Tuning a nanobody against the toxin HicA

The surface this nanobody covers on HicA, a bacterial toxin, runs across a set of strands and onto a neighbouring helix. The strands present lysine and arginine side chains beside a histidine, isoleucines and prolines. The helix adds leucine, glycines, more lysines and an aspartate.

Target sequence: MTSFKPKEVVKILRKLGFTEKRQKGSHLIMYNPNSNITIPVPMHSKDLKKGLLKGIIKDAESTEKEFLKLK

Starting nanobody: DVQLVESGGGLVQPGGSLRLSCAYSGSIDRKAIIDWYRQAPGKERELVAGILFYPKYDADSTNYADSVKGRFTISRDSAKNTVYLQMNSLKPEDTAVYYCNADVFRGGPVDDYWGQGTQVTVSS

Predicted complex (target, then binder):
């Protein structure tokens, strides 16, 4: 799995319909009003760990291929 | 509902160590953030350390305030429904009430829960 930086994940989530709802500690809380899904993105790390990225992709109802395309 | 119970606080000399525990009741299915905050008298509550985890993927992301990096370690034991804060090289400035806080993401609104707090006093 290709590595992603937190800001790249935020951009991809915006393209998928998520917006910034608030920041909690070092996490940016992203919300999609159409799906009513909330995703915390850890903004502290340089690269997101692979397992965490898997969780975020699943929560976004997306795929690794789609994330790579929108990168 | 999720209930949080902190423990492990106490009085310790500068340079000493303590391990705080945050025991949570209830299941966490998708993901959660558990944070440690502290509040010293006359100060605002401040974030100390946090852990974001997805139980299904056994994946964790941890973060620390700059003032505690290299001294404090956050970890979890999901079999015991507990998050730990290992505090090493304690300083008088670490004196505070420590609170654990949980955001639980169950689809839809994020549920926010707080513990009662545990006192940590670092004094010679």

All structures and binding outcomes here are computed, and none has been measured. Numbering runs sequentially along each chain, without an antibody scheme. Residues belong to the nanobody unless marked as the target's, and each design builds on the running best.

How does predicted affinity change with R30P, in CDR1?

Result: It falls. R30 forms a salt bridge with target D59, while proline makes no steady contact. The lost charge pair may be responsible, or proline may constrain the loop unfavourably. The starting design remains the running best.

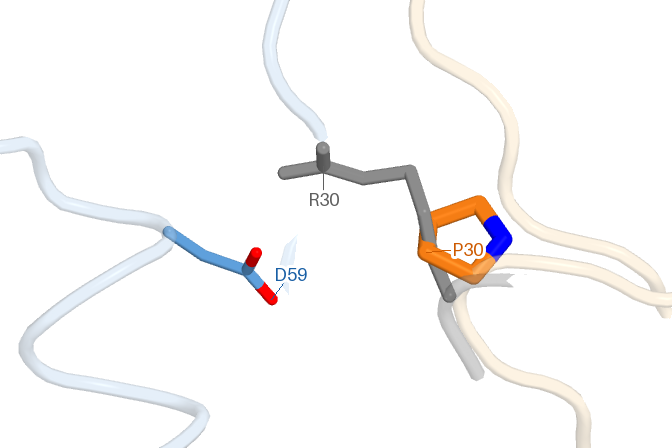
R30P beside target D59, with the old side chain gray, the new one orange and the target blue. The close-ups each come from a single predicted structure, whose polar contacts are dashed; the discussion ignores those that don't recur across predictions.

Does D103P, in CDR3, weaken or strengthen the modelled grip?

Result: It strengthens it, and this becomes the running best. Proline gives up aspartate's salt bridges to target R22 and K24 but still rests against the lysine. Meanwhile D112 pairs with target R22 and Y37 hydrogen-bonds to target K24, which may make up for the loss.

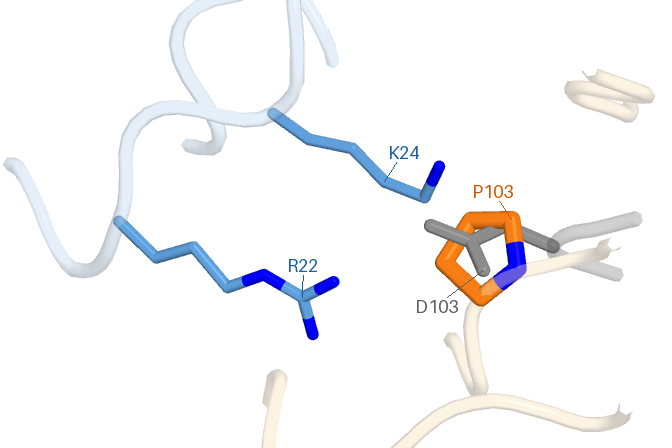
D103P with target R22 and K24.

Does combining R30Y, P103V, G108E and V110W hurt predicted binding?

Result: Yes, it does. Y30 loses arginine's contacts with target K58 and D59. In CDR3, V103 still meets target K24, E108 finds no steady partner, and W110 reaches target I29. That new packing apparently cannot offset the losses, though no single swap can be blamed.

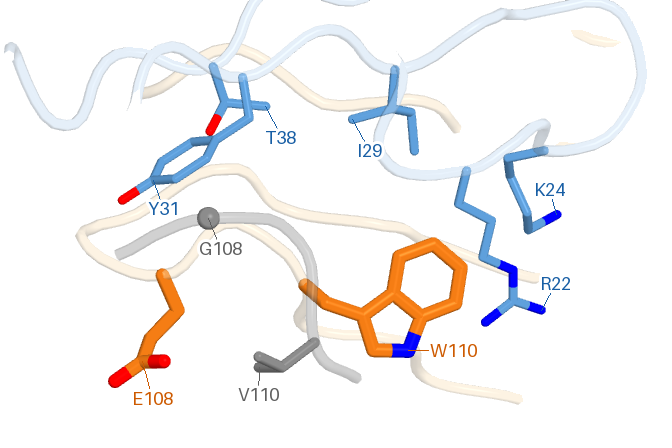
V110W and G108E near target R22, I29, Y31 and T38.

Is predicted binding preserved, improved or reduced after K31R, I33T, G108Y and D111P?

Result: Reduced. R31 keeps lysine's contacts and Y108 lies against target K21 and Y31, but the smaller T33 loses target P40, and P111 has no stable contact. D35, Y37 and N101 also lose their polar links to target K24, a plausible source of the decline.

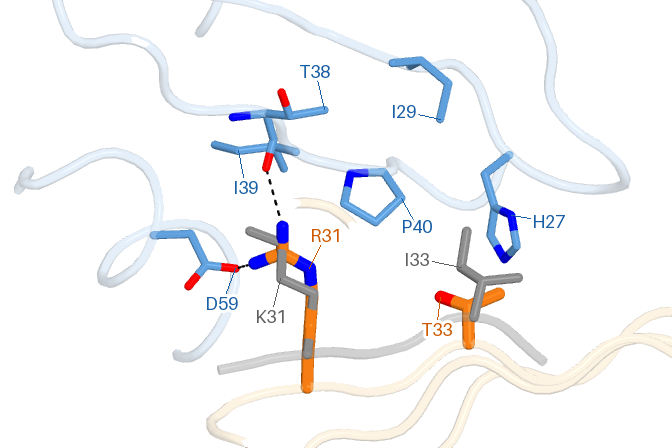
K31R and I33T near target H27, T38, P40 and D59.

Is I33R with L52T a predicted upgrade?

Result: No, a large downgrade. I33 in CDR1 and L52 in CDR2 both cover target H27 and P40. The variant cannot be placed reliably, so its contacts are unknown, but charged and polar replacements probably suit this patch poorly.

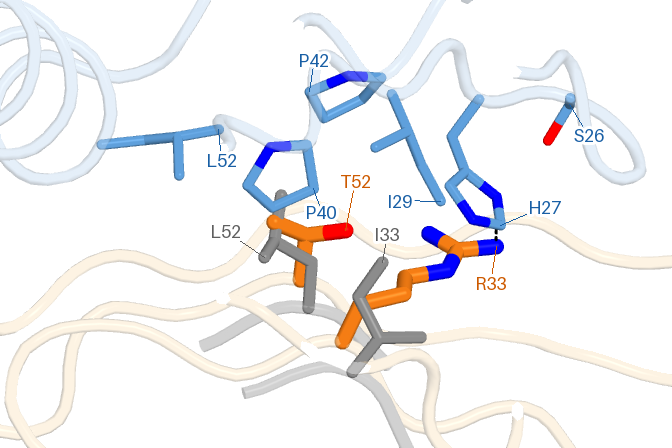
L52T and I33R with target H27, P40, P42 and L52.

Going by the predictions, should Y54W with V110I be avoided?

Result: No, the pair boosts computed binding and is carried forward. In CDR2, Y54 touches target L52 and G55 and hydrogen-bonds to target D59. The broader tryptophan spreads over all of these plus target P40 and I56. I110 settles against target K21, R22 and I29, where valine only grazed the arginine. The pose shifts and R30 loses its salt bridge, so wider packing from either swap may outweigh that link.

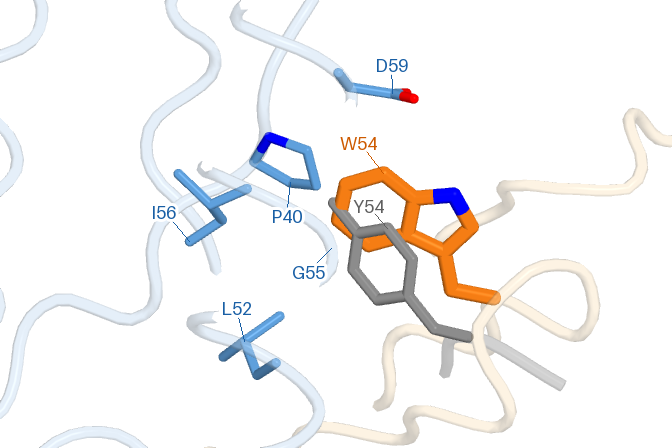
Y54W among target P40, L52, G55, I56 and D59.

What happens to predicted affinity with D35S, L52P, P103G and G108A?

Result: It falls sharply, and no dependable pose emerges. In the running best, D35 hydrogen-bonds to target S26, L52 covers target H27 and P40, P103 meets target R22, and the G108 backbone bonds to target K21. Adding and removing prolines and glycines may disturb the backbone supporting these contacts.

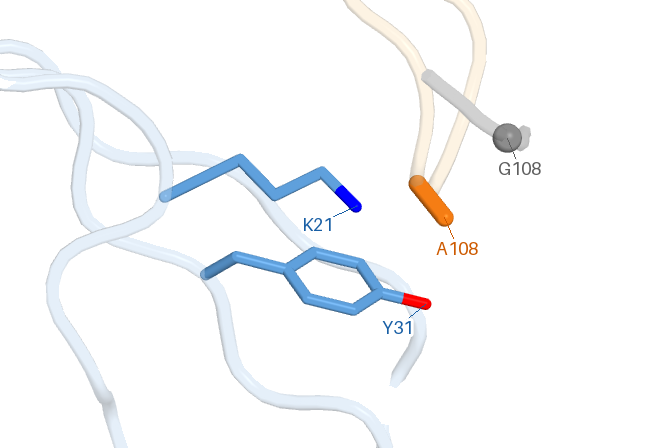
G108A near target K21 and Y31, with the variant laid onto the earlier design's pose.

Do K31A, D58G, P103N and P109G together loosen or tighten the modelled grip?

Result: They tighten it, giving a new running best. A31 keeps target P40 but drops lysine's bonds to target T38 and D59. Position 103 moves from target R22 to target K24, G109 brushes target T38, and position 58 still has no steady partner. As the pose shifts, R30 and D35 regain salt bridges to target D59 and K24 respectively, while D35 lets go of target S26. The gain may come from this overall reseating.

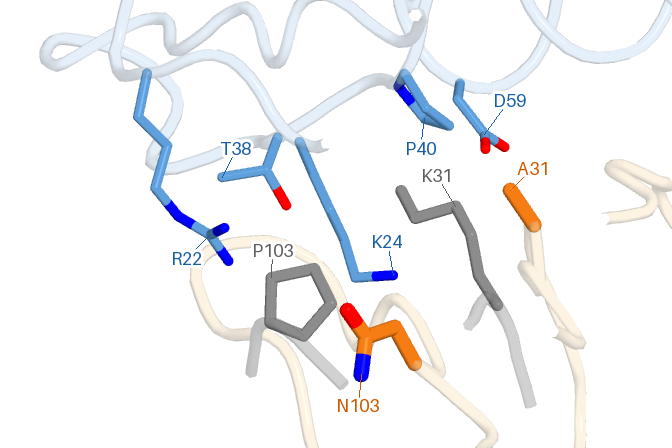
K31A and P103N with target R22, K24, T38, P40 and D59.

Does W54Y with N103D harm predicted binding?

Result: Yes. Tyrosine loses tryptophan's packing against target P40 and L52 and its hydrogen bond to the backbone of target G55. D103 adds salt bridges to target R22 and K24, which evidently do not rescue the pair. Either swap could be costly.

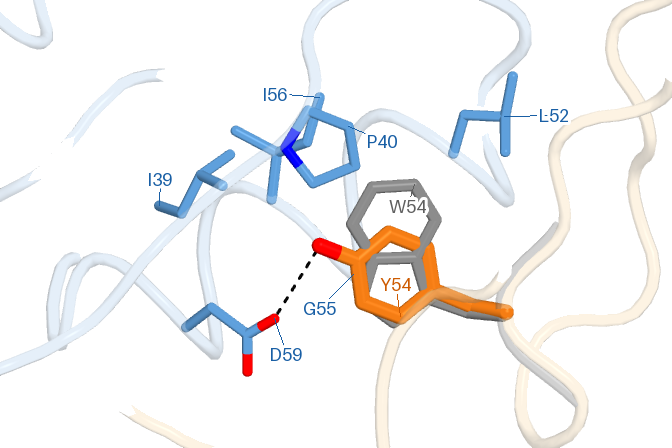
W54Y among target P40, L52, G55, I56 and D59.

Following F105W, in CDR3, is computed binding preserved, improved or reduced?

Result: Reduced. Both rings lie on target I29, T38 and P40, and tryptophan adds hydrogen bonds to the threonine. However, G107 loses its backbone pairing with target T38, R30 its salt bridge, and N63 its contact with target H44. The bulkier ring seems to gain locally at the expense of the wider fit.

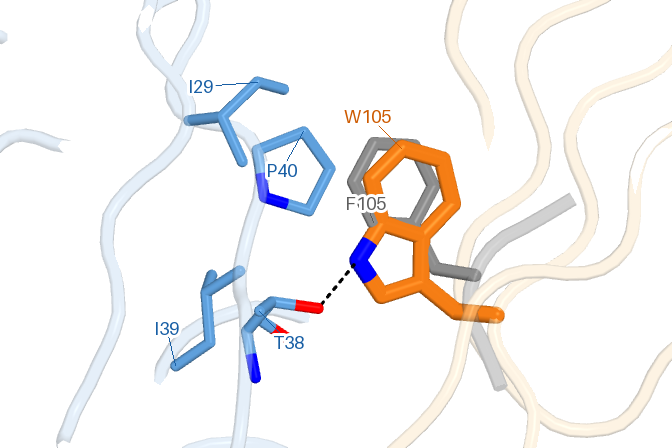
F105W over target I29, T38, I39 and P40.

Do A31V and F105K make a predicted upgrade?

Result: No, a steep downgrade, with no trustworthy pose. A31 and F105 both sit against target P40. Lysine would bring a charge where a flat ring covers the target's strands, and valine might crowd the same spot.

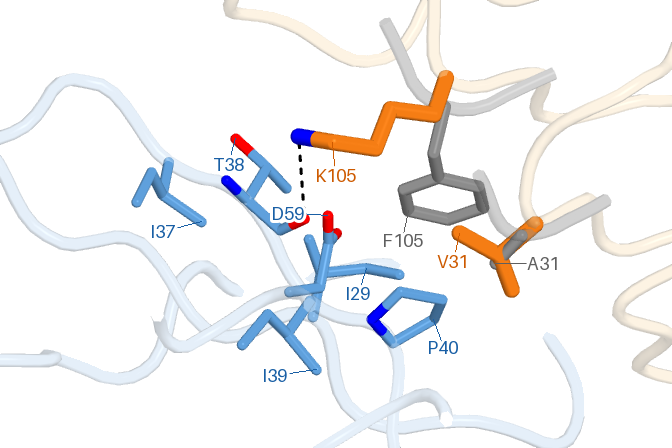
F105K and A31V near target I29, T38, P40 and D59.

Is the set F53S, Y57N, N103D and F105Y one to avoid?

Result: Yes, predicted binding drops a long way. Y57 in CDR2 lies along target G51, K54 and G55, whereas asparagine only skims the first. S53 loses a marginal contact, D103 bridges to target R22 and K24, and Y105 keeps phenylalanine's partners. Uncovering the helix may matter, as may the loss of R30's salt bridge.

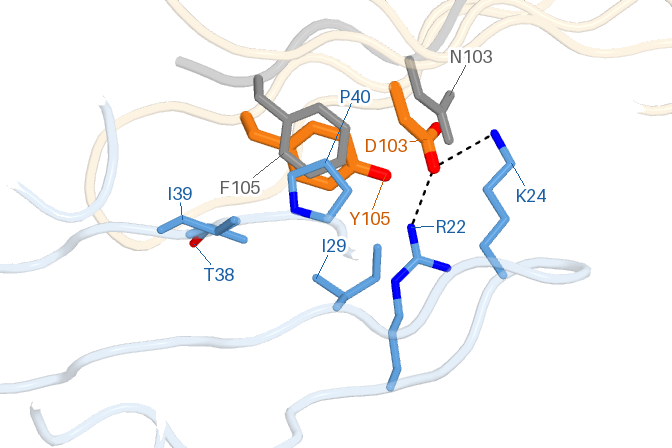
F105Y and N103D with target R22, K24, I29, T38 and P40.

How does predicted affinity respond to I34M, W54Y, Y57F and N103D?

Result: It falls. Position 34 has no steady contact either way, F57 keeps its hold on the helix and adds target K58, and D103 pairs with target K24. Y54 again loses target P40 and the backbone bond to target G55, a possible cause that this design does not isolate.

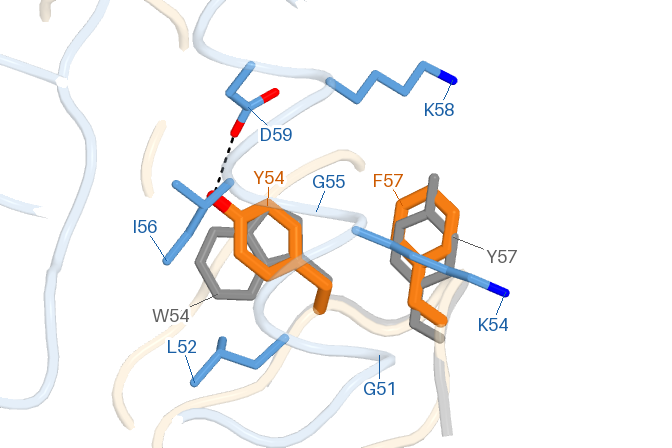
W54Y and Y57F along target G51, K54, G55, K58 and D59.

Does I33L weaken or strengthen the modelled grip?

Result: Neither, it is essentially unchanged. Both side chains touch target H27, suggesting that a similarly sized hydrophobic residue can do the same job. The running best keeps I33.

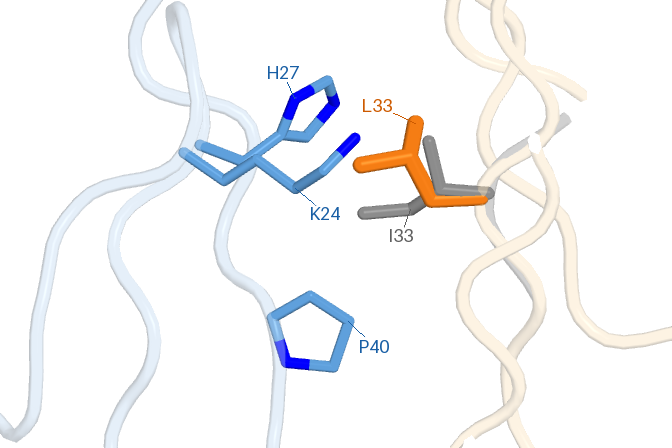
I33L beside target K24, H27 and P40.

Do R30H, I33T, L52H and G107V hurt predicted binding?

Result: Yes, badly. The swaps alter the partner of target D59, both residues covering target H27, and the glycine whose backbone bonds to target T38. The variant's placement is too uncertain to show which change matters.

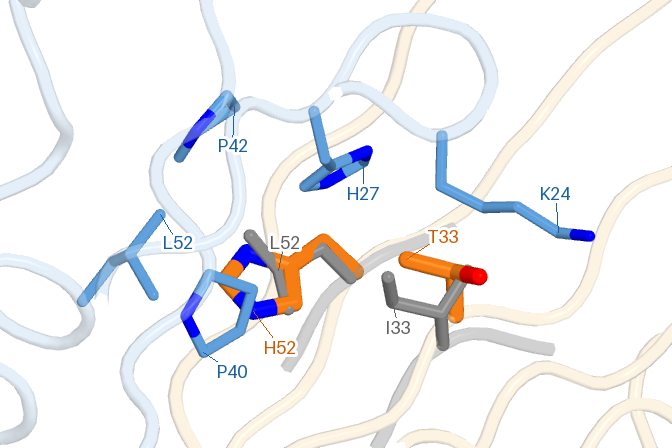
L52H and I33T near target H27, P40, P42 and L52.

Is predicted binding kept, improved or reduced with R30N, L52T, W54Y and G108E?

Result: Greatly reduced. N30 holds target D59 by a hydrogen bond in place of a salt bridge. T52 gains a hydrogen bond to target H27 but loses target P40 and P42, and Y54 also leaves target P40. E108 touches target N36 without glycine's backbone pairing. The new polar contacts appear a poor trade.

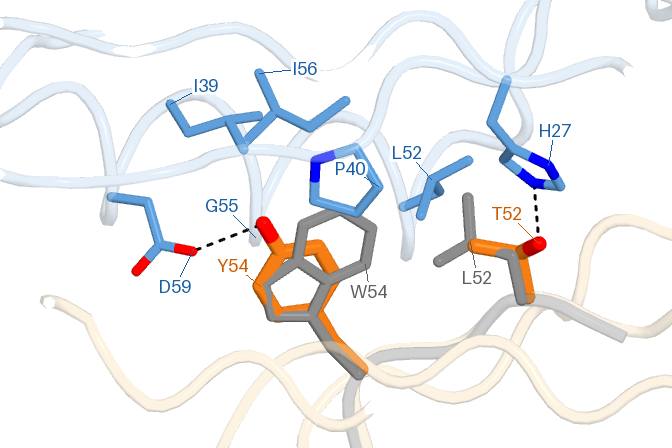
W54Y and L52T with target H27, P40, L52, G55 and D59.

The best design overall carries K31A, Y54W, D58G, D103N, P109G and V110I relative to the start. It is predicted to bind far better than the starting nanobody, and its interface is modelled with confidence.

Final sequence: DVQLVESGGGLVQPGGSLRLSCAYSGSIDRAAIIDWYRQAPGKERELVAGILFWPKYGADSTNYADSVKGRFTISRDSAKNTVYLQMNSLKPEDTAVYYCNANVFRGGGIDDYWGQGTQVTVSS

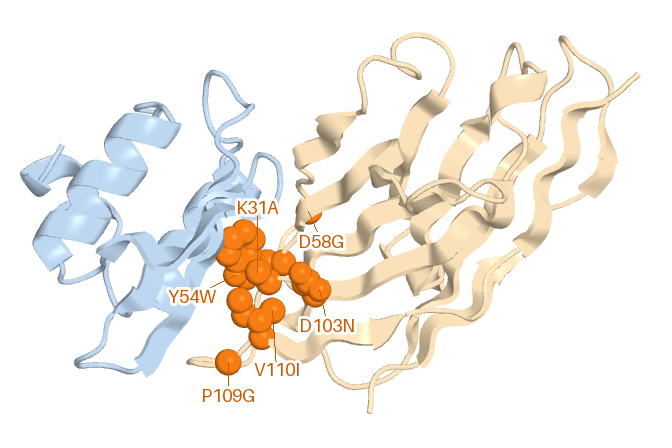
The final complex, with HicA pale blue, the nanobody pale orange and side chains that differ from the start as orange spheres.

The predictions favor a binder that surrounds target H27 and P40 with nonpolar side chains: alanine at 31, isoleucine or leucine at 33, leucine at 52 and phenylalanine at 105. They also favor aromatic rings against the helix, where the target's glycines leave room, with W54 reaching back to the strands and Y57 alongside. Most of these preferences are inferred from grouped swaps.

Around that core, the favored design pairs R30 with target D59 and D35 with target K24, and keeps a neutral residue at 103. Glycines at 107 and 108 bond backbone to backbone with target T38 and N36, while framework residues 60 to 63 meet target P42, H44 and K49.

The predictions argue against proline at 30 and tryptophan at 105 and, less directly, against charged or polar replacements in the core. An added salt bridge or hydrogen bond is not enough reason to keep a swap, especially if the surrounding packing or backbone pairing is lost.